A methionine on one of the target's helices offers a binder a greasy foothold, with a lysine and a glutamate close by and small alanines a turn further on. The target is an acetyltransferase, or possibly one domain of it, and the binder is a nanobody.

Target sequence: MSEADKMCAGQYYNPDDKELVKMRVAARLLSEKFNRTSALKLKKRTRILKSLLGKCGKNIYIEPTFNCDYGSNIYIGKNFFANFGLIILDAAEVRIGDNCFIAPQVGIYTATHPIDEQERIQRICYAKPIYIGDSCWIGGHVTINPGVTLGNNVVVASGAVVTKSFGDNVIIAGNPAKIIRHIEPANSVSPAK

Starting nanobody: QVQLVESGGGSVQAGGSLRLSCAASGNLRNIIVAGWFRQAPGKEREGVAALLTFDGSAYYADSVKGRFTVSLDNAKNTVYLQMNSLKPEDTALYYCAASESISLYRRLDEEKVNYWGQGTQVTVSA

Predicted complex (target, then binder):
């Protein structure tokens, strides 16, 4: 298996593989161009994002700076907004639904290293996909760890570290993040807790 | 707009070689990936090879790896496909492709292609 195949399969891989390095350089050239594109050139910013991202829906907006590993493993829905400093390490897939808002300085990290020292010093990596549903609001300085799935209508309070998956209609907070409130849909009666 | 014009197709016997050319013209500033697809009679079009235009890094379908080489001449805005050790199963209509999306490079996904050439026929006889 190639290192790229190992990476996509969630297996241990070497990120210094020549093909993987070239893929990241290609993505970096695009993100650098995006990040230096004037705020007055919105069409150009959007065109660069479409070239970089694996897929995106209509009406997306990302404030510079935006950085990612590959770009091609990032799939976002329509009406996506991200504020300053979004970082997505997309060694595995990152899929984000429709109508999501990302506050400043959020990190979404699929890639990680082994805890074992000898494996780590050999530059071994692995990655787990991250999925975020529709209508999520991710607060500032939030970290989302490898392998996390968030449902629909999840609010992540600023500064949270999301280490596990959560279902629909919750507010999560803290490090590690935990549910602090359930969100009631507009036309429903609150269930007893 | 971008126009792609292929040339160099023809007939050869198995084991032979051919070199395809694809001359690109128009507004090329947003082209990130260039490559080749092929369609054999009665089959769906499939990716053959692609390269990143910034440094010429190449990716190949397994069926052609080691036999075909894709390359770019930036001065002539021309993409080449050198086909060696040709087999009868390489018989197809070959298309030049260009993309503004880096996703084409590794996936050879024709839905990511923005511009197609007209195609050039390659026929490999036993």
């Amino acid at each position: 298996m190639s290192e790229a195949d190992k990476m996509c399969a969630g297996q241990y891989y070497n990120p210094d593989d020549k093909e993987l390095v070239k893929m990241r350089v290609a993505a970096r050239l695009l993100s650098e161009k995006f990040n230096r594109t004037s705020a007055l050139k919105l069409k150009k910013r959007t065109r660069i994002l479409k070239s970089l991202l694996g897929k995106c829906g209509k009406n997306i907006y990302i404030e510079p700076t935006f950085n990612c590993d590959y770009g091609s493993n990032i799939y976002i829905g329509k009406n996506f907004f991200a504020n300053f400093g979004l970082i997505i390490l997309d060694a595995a897939e990152v899929r984000i639904g429709d109508n999501c808002f990302i506050a400043p300085q959020v990190g979404i990290y699929t890639a990680t290293h082994p805890i074992d020292e000898q494996e780590r010093i050999q530059r071994i990596c692995y990655a787990k996909p991250i999925y975020i549903g529709d209508s999520c609001w991710i607060g500032g300085h939030v970290t989302i760890n490898p392998g996390v799935t968030l449902g629909n209508n999840v609010v992540v309070a600023s500064g949270a570290v999301v280490t596990k998956s959560f279902g629909d209609n919750v507010i999560i907070a803290g490090n590690p993040a935990k549910i602090i409130r359930h969100i009631e849909p507009a036309n429903s009666v609150s269930p007893a807790k | 707009q971008v126009q792609l014009v292929e040339s160099g197709g023809g007939s050869v016997q198995a084991g032979g070689s051919l070199r395809l050319s694809c001359a690109a013209s128009g507004n090329l500033r947003n082209i990130i990936v260039a490559g080749w697809f092929r369609q054999a009679p009665g089959k769906e079009r499939e990716g053959v090879a692609a390269l990143l235009t910034f440094d010429g890094s190449a990716y190949y379908a397994d069926s052609v790896k080691g036999r075909f080489t894709v390359s770019l001449d930036n001065a002539k805005n021309t993409v080449y496909l050198q086909m060696n050790s040709l087999k009868p199963e390489d018989t197809a209509l070959y298309y030049c492709a260009a993309s503004e999306s880096i996703s084409l490079y590794r996936r050879l996904d024709e839905e990511k292609v923005n511009y197609w050439g007209q195609g050039t026929q390659v026929t490999v006889s036993a």

Numbering runs sequentially along each chain, without an antibody scheme. All structures and outcomes here are computational predictions, not measurements, and remain untested experimentally.

The methionine is the target's M23. The nanobody's CDR2 lies along the same helix, from K22 to L29, while CDR3 covers M23 and extends to the target's D5, S51 and the region from S72 to Y75. CDR1 touches the target's L30 and R47. Each round makes one substitution in the reference, the best design so far, and only a substitution that ranks higher is carried forward.

## Round 1: I102M

The CDR3 substitution I102M ranks lower than the starting design. Isoleucine packs against the target's A27, L30 and L52. Methionine keeps L30 and the backbone hydrogen bond to S51, but trades A27 and L52 for A26. Although other contacts shift too, a branched side chain seems to fill this hydrophobic hollow better than a flexible, linear one.

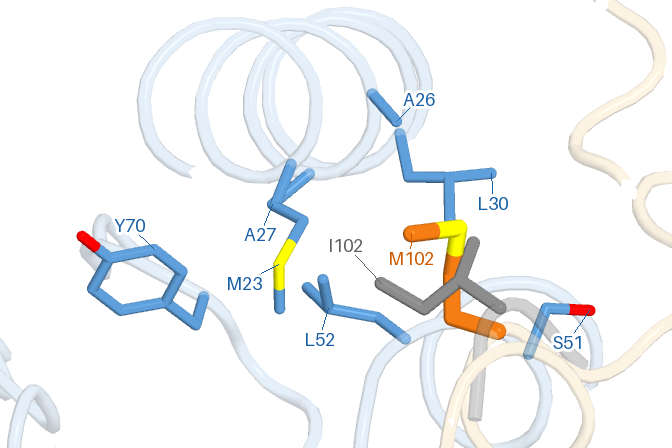
I102M near the target's A26, A27, L30, S51 and L52, with the old side chain gray, the new one orange and target residues blue. Throughout, dashed lines are the polar contacts of just the one model drawn; the text goes by what most predictions agree on, which may be fewer bonds.

## Round 2: F54Y

F54Y, in CDR2, outperforms the reference in silico and is carried forward. The ring still lies against the target's V25, A26 and L29, and the added hydroxyl forms a hydrogen bond to the backbone of K22. Gaining a polar anchor without giving up packing is the likely advantage.

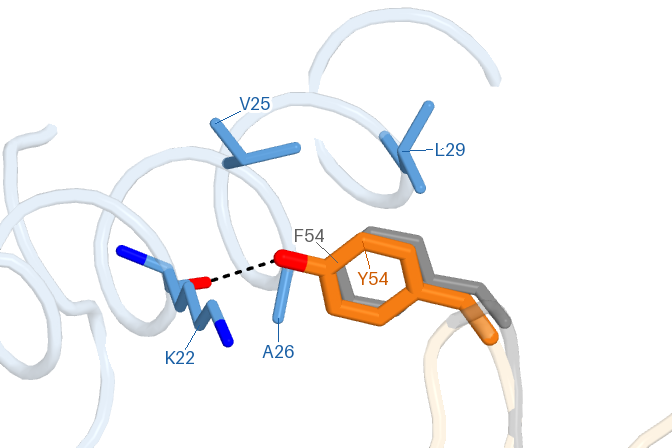
F54Y with the target's K22, V25, A26 and L29.

## Round 3: R107Y

With R107Y in CDR3, the modelled interface deteriorates. Arginine makes hydrogen bonds to the target's N73, Y75 and the backbone of S72, whereas tyrosine keeps only N73. A lone hydroxyl apparently cannot replace a guanidinium group, which donates hydrogen bonds in several directions.

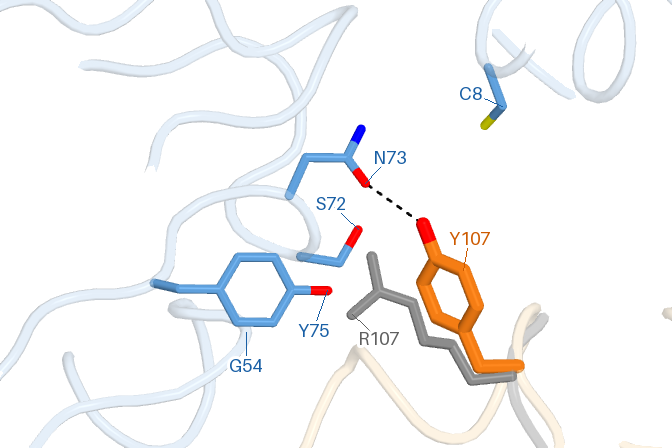
R107Y with the target's S72, N73 and Y75.

## Round 4: R29S

R29S, in CDR1, ranks about level with the reference, so the arginine stays. Neither side chain makes lasting contact with the target, which fits the result. The neighbouring N30 loses a hydrogen bond to the target's R47, at no evident cost.

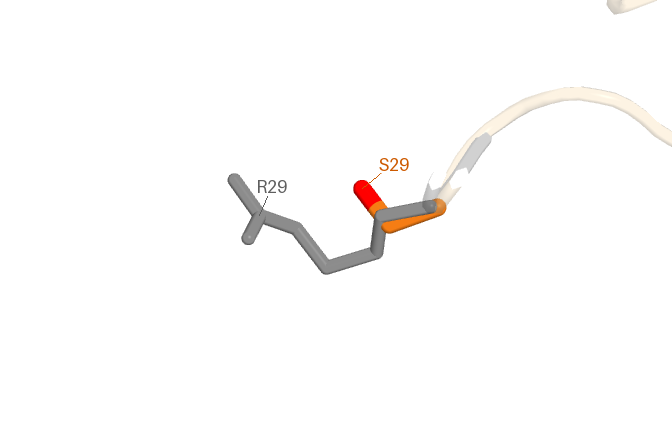
R29S, with no target residue near enough to be drawn.

## Round 5: Y59L

The CDR2 substitution Y59L underperforms badly in silico. Tyrosine only grazes the target's E19, and leucine packs against it. However, the binder's Y54 and S57 lose their hydrogen bonds to K22, and its R106 loses contact with A4. The tyrosine may matter chiefly by holding other binder residues in place.

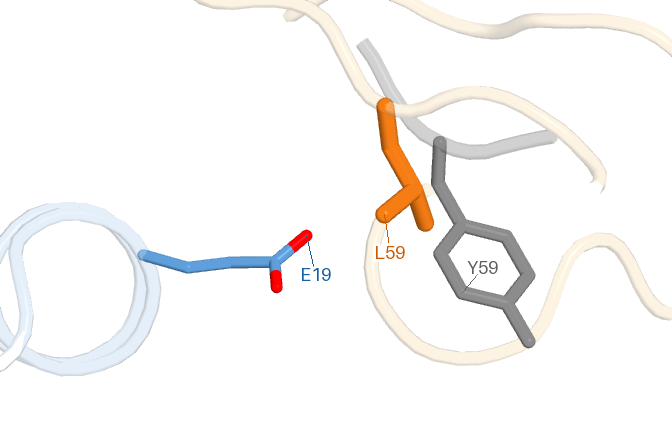
Y59L with the target's E19.

## Round 6: S103D

S103D, in CDR3, ranks far lower. Serine sits just within reach of the target's L53, G54 and S72. With aspartate there is no reliable model of the complex, so new contacts cannot be read. Extra bulk or charge could be hard to accommodate so close to these target loops.

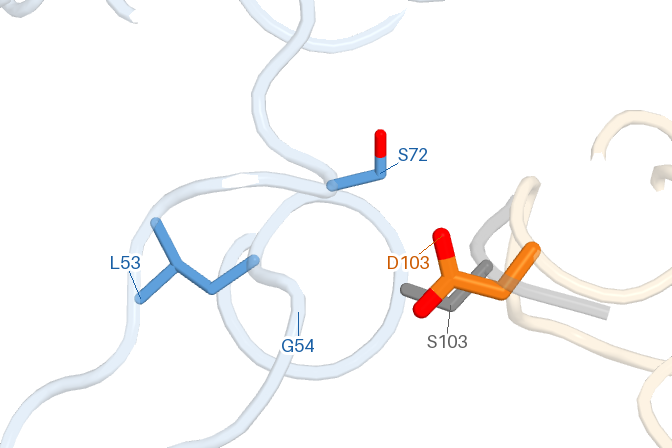
S103D with the target's L53, G54 and S72.

## Round 7: Y105F

Y105F in CDR3 leaves the modelled interface about as good as before, and tyrosine is retained. Both rings pack on the target's M23, suggesting that the ring matters more than the hydroxyl here. A salt bridge appears between the binder's D55 and the target's K22 without lifting the rank.

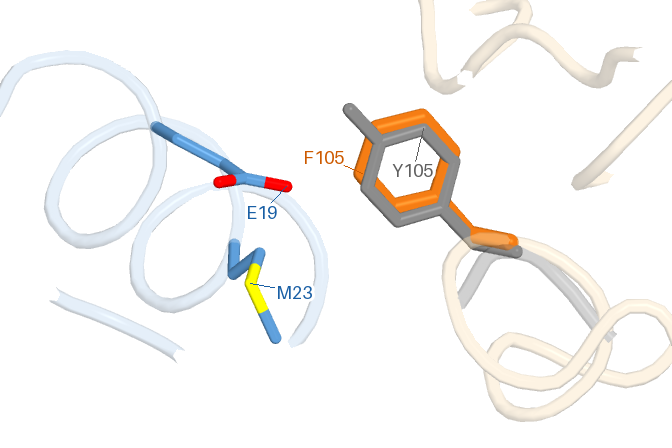
Y105F with the target's E19 and M23.

## Round 8: L52F

The modelled interface improves with L52F in CDR2, and this design becomes the reference. Leucine touches only the target's A26, while phenylalanine also reaches M23, whose thioether is a good partner for an aromatic ring. The D55 salt bridge to K22 forms too, but it brought no gain in round 7, so the wider packing is the likelier cause.

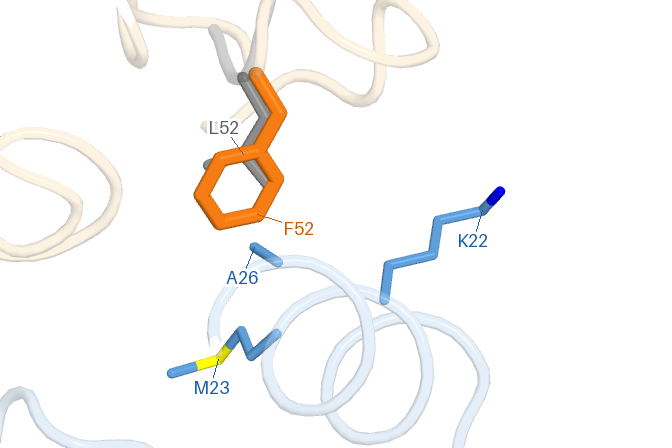
L52F with the target's K22, M23 and A26.

## Round 9: F52W

At the same position, F52W ranks far below the reference. Tryptophan keeps the target's M23 and A26 and adds K22, but the binder's Y54 comes off V25 and L29, and S57 stops packing on K22. The larger indole seems to make room for itself at its neighbours' expense.

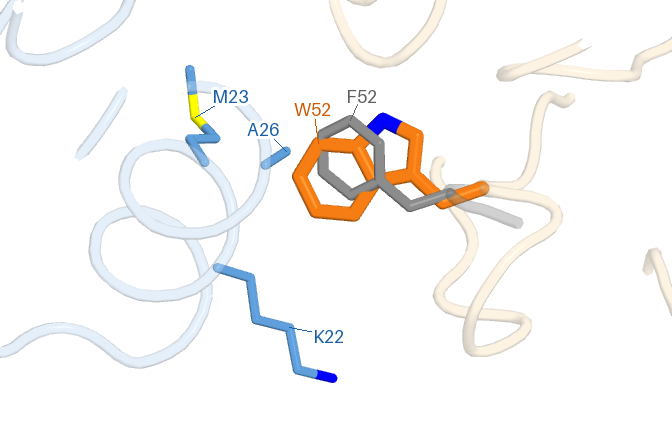
F52W with the target's K22, M23 and A26.

## Round 10: S103M

S103M in CDR3 underperforms by a wide margin in silico. In place of serine's light touch on the target's L53, G54 and S72, the model offers no dependable binding arrangement. Methionine is uncharged, so charge alone cannot explain both this result and that of aspartate.

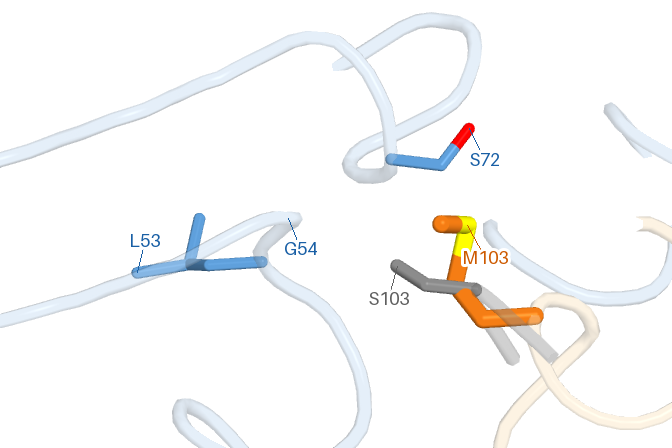
S103M with the target's L53, G54 and S72.

## Round 11: R106K

With R106K in CDR3, the modelled interface deteriorates sharply. Arginine forms salt bridges with the target's D5 and E19 while packing on A4 and M23. The lysine variant cannot be placed on the target with confidence. Lysine preserves the charge, but its compact amino group probably cannot span the acids as a broad guanidinium does.

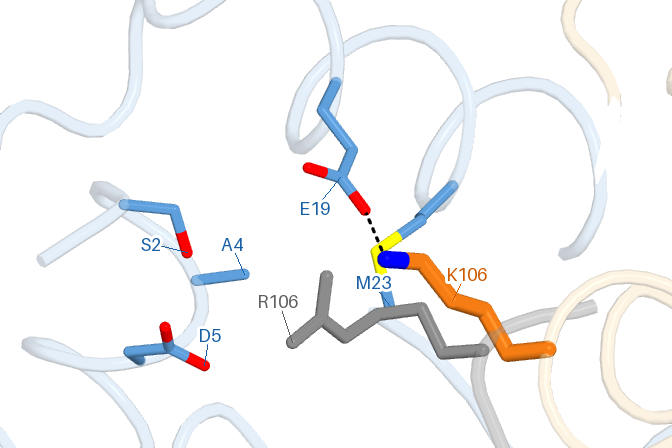
R106K with the target's A4, D5, E19 and M23.

## Round 12: S103L

S103L also ranks far lower than the reference. Leucine leaves the binding geometry uncertain, where serine fits beside the target's L53, G54 and S72. Acidic, flexible and branched replacements share the property of being larger than serine, which suggests a tight space, although all of them also remove its hydroxyl.

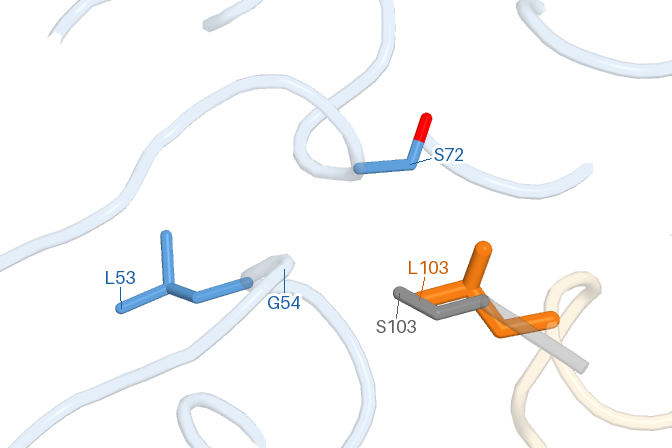
S103L with the target's L53, G54 and S72.

## Round 13: N30D

In CDR1, N30D underperforms heavily in silico. Asparagine packs on the target's R47, and aspartate turns that contact into a salt bridge. Yet the binder's R29 now lies close to R47, bringing positive charges together. That repulsion may outweigh the new pairing, so a salt bridge has to be judged with its surroundings.

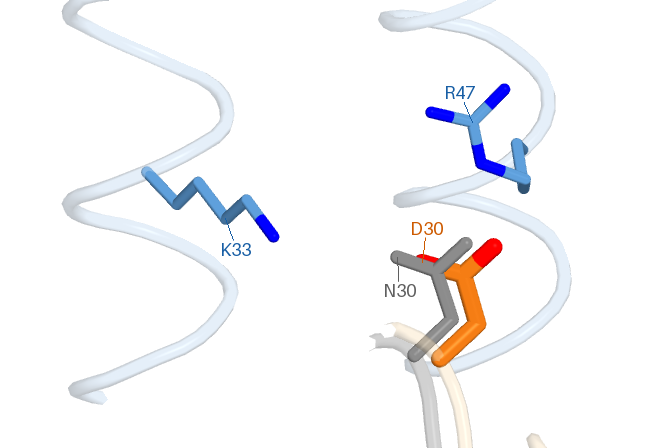
N30D with the target's K33 and R47.

## Round 14: F52Y

F52Y in CDR2 ranks much the same as the reference, and phenylalanine stays. Tyrosine packs on the same target residues, M23 and A26, and its hydroxyl gains no target partner. The position appears to suit a six-membered ring, which reaches further than leucine without the crowding of tryptophan.

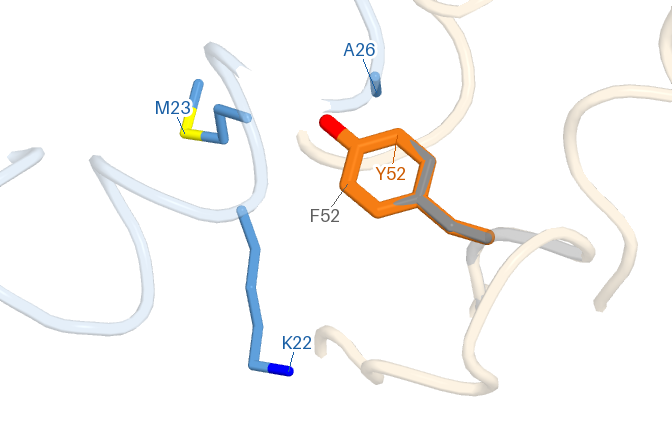
F52Y with the target's K22, M23 and A26.

## Round 15: S101L

The modelled interface deteriorates greatly with S101L in CDR3. Serine just brushes the target's K50 and S51, and leucine yields no trustworthy complex. The binder's flanking E100 and I102 both form hydrogen bonds with S51, so a bulky residue between them may disturb this close approach.

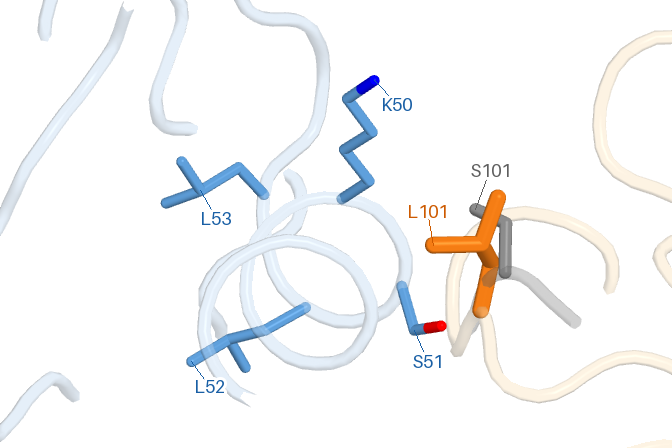
S101L with the target's K50, S51, L52 and L53.

## Round 16: N30A

N30A, in CDR1, ranks far lower. Asparagine rests against the target's R47, but with alanine the nanobody's placement becomes uncertain. Together with the aspartate result, this suggests that the neutral amide matters, either at R47 or in shaping the loop. The contacts do not settle which.

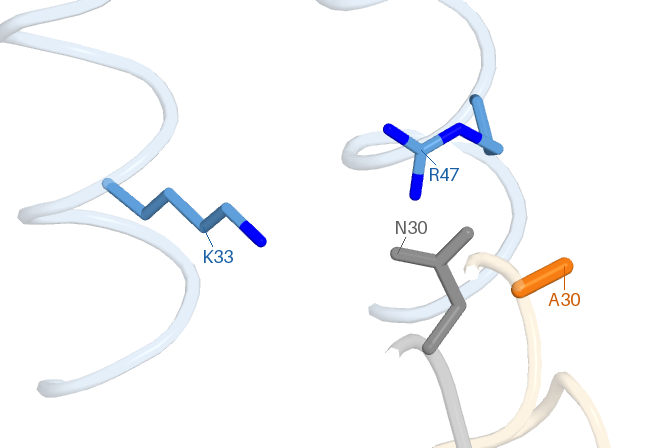
N30A with the target's K33 and R47.

## Round 17: S57F

S57F in CDR2 outperforms the reference in silico and is kept. Serine packs on the target's K22 and forms a hydrogen bond with it. Phenylalanine gives up that bond but lies across K18, E19 and K22, whose aliphatic stems can support a ring. The binder's Y105 also gains packing and a hydrogen bond with E19, and E100 forms a salt bridge with R47. The broader coverage probably helps, though these gains cannot be separated.

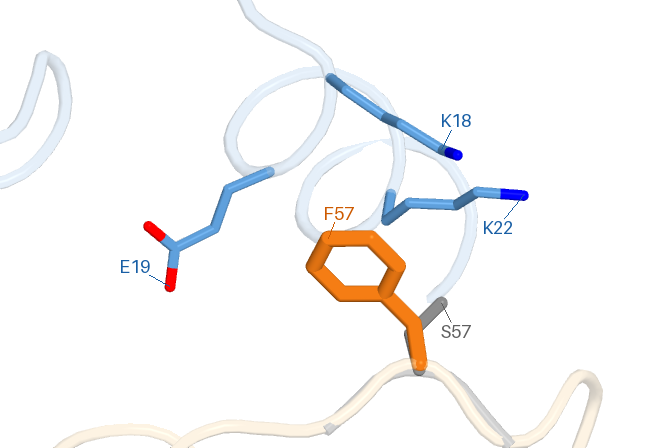
S57F with the target's K18, E19 and K22.

## The final design

The best design carries F54Y, L52F and S57F, all in CDR2. It ranks far higher than the starting nanobody, and its interface is predicted with confidence.

Final sequence: QVQLVESGGGSVQAGGSLRLSCAASGNLRNIIVAGWFRQAPGKEREGVAALFTYDGFAYYADSVKGRFTVSLDNAKNTVYLQMNSLKPEDTALYYCAASESISLYRRLDEEKVNYWGQGTQVTVSA

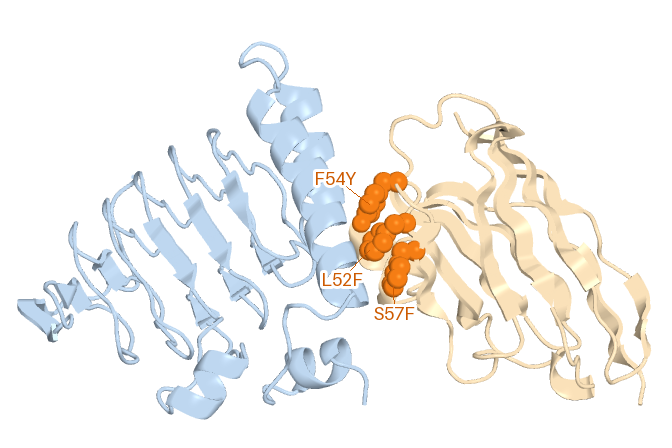
The final complex, with the target pale blue, the binder pale orange and side chains that differ from the start as orange spheres.

## What the target wants

The predictions favor aromatic cover along the target helix from K18 to L29. On the binder, that means phenylalanine or tyrosine at 52 and 105 against M23, tyrosine at 54 to pack and bond with the K22 backbone, and phenylalanine at 57 across the stems of the charged residues. Isoleucine is preferred to methionine at 102, in the hollow by the target's A27, L30 and L52.

Around this core, the models favor the binder's R106 for the target's D5 and E19, R107 for S72, N73 and Y75, and N30 beside R47. The binder's D55 and E100 add salt bridges to K22 and R47, and K112 bonds to the G54 backbone, though none of these was varied.

The predictions argue against tryptophan at binder position 52, bulkier residues in place of S101 or S103, lysine at 106, leucine at 59, and aspartate or alanine at 30. Even residues that scarcely meet the target can be important, and the predicted gains come from contacts that are added while the existing packing stays intact.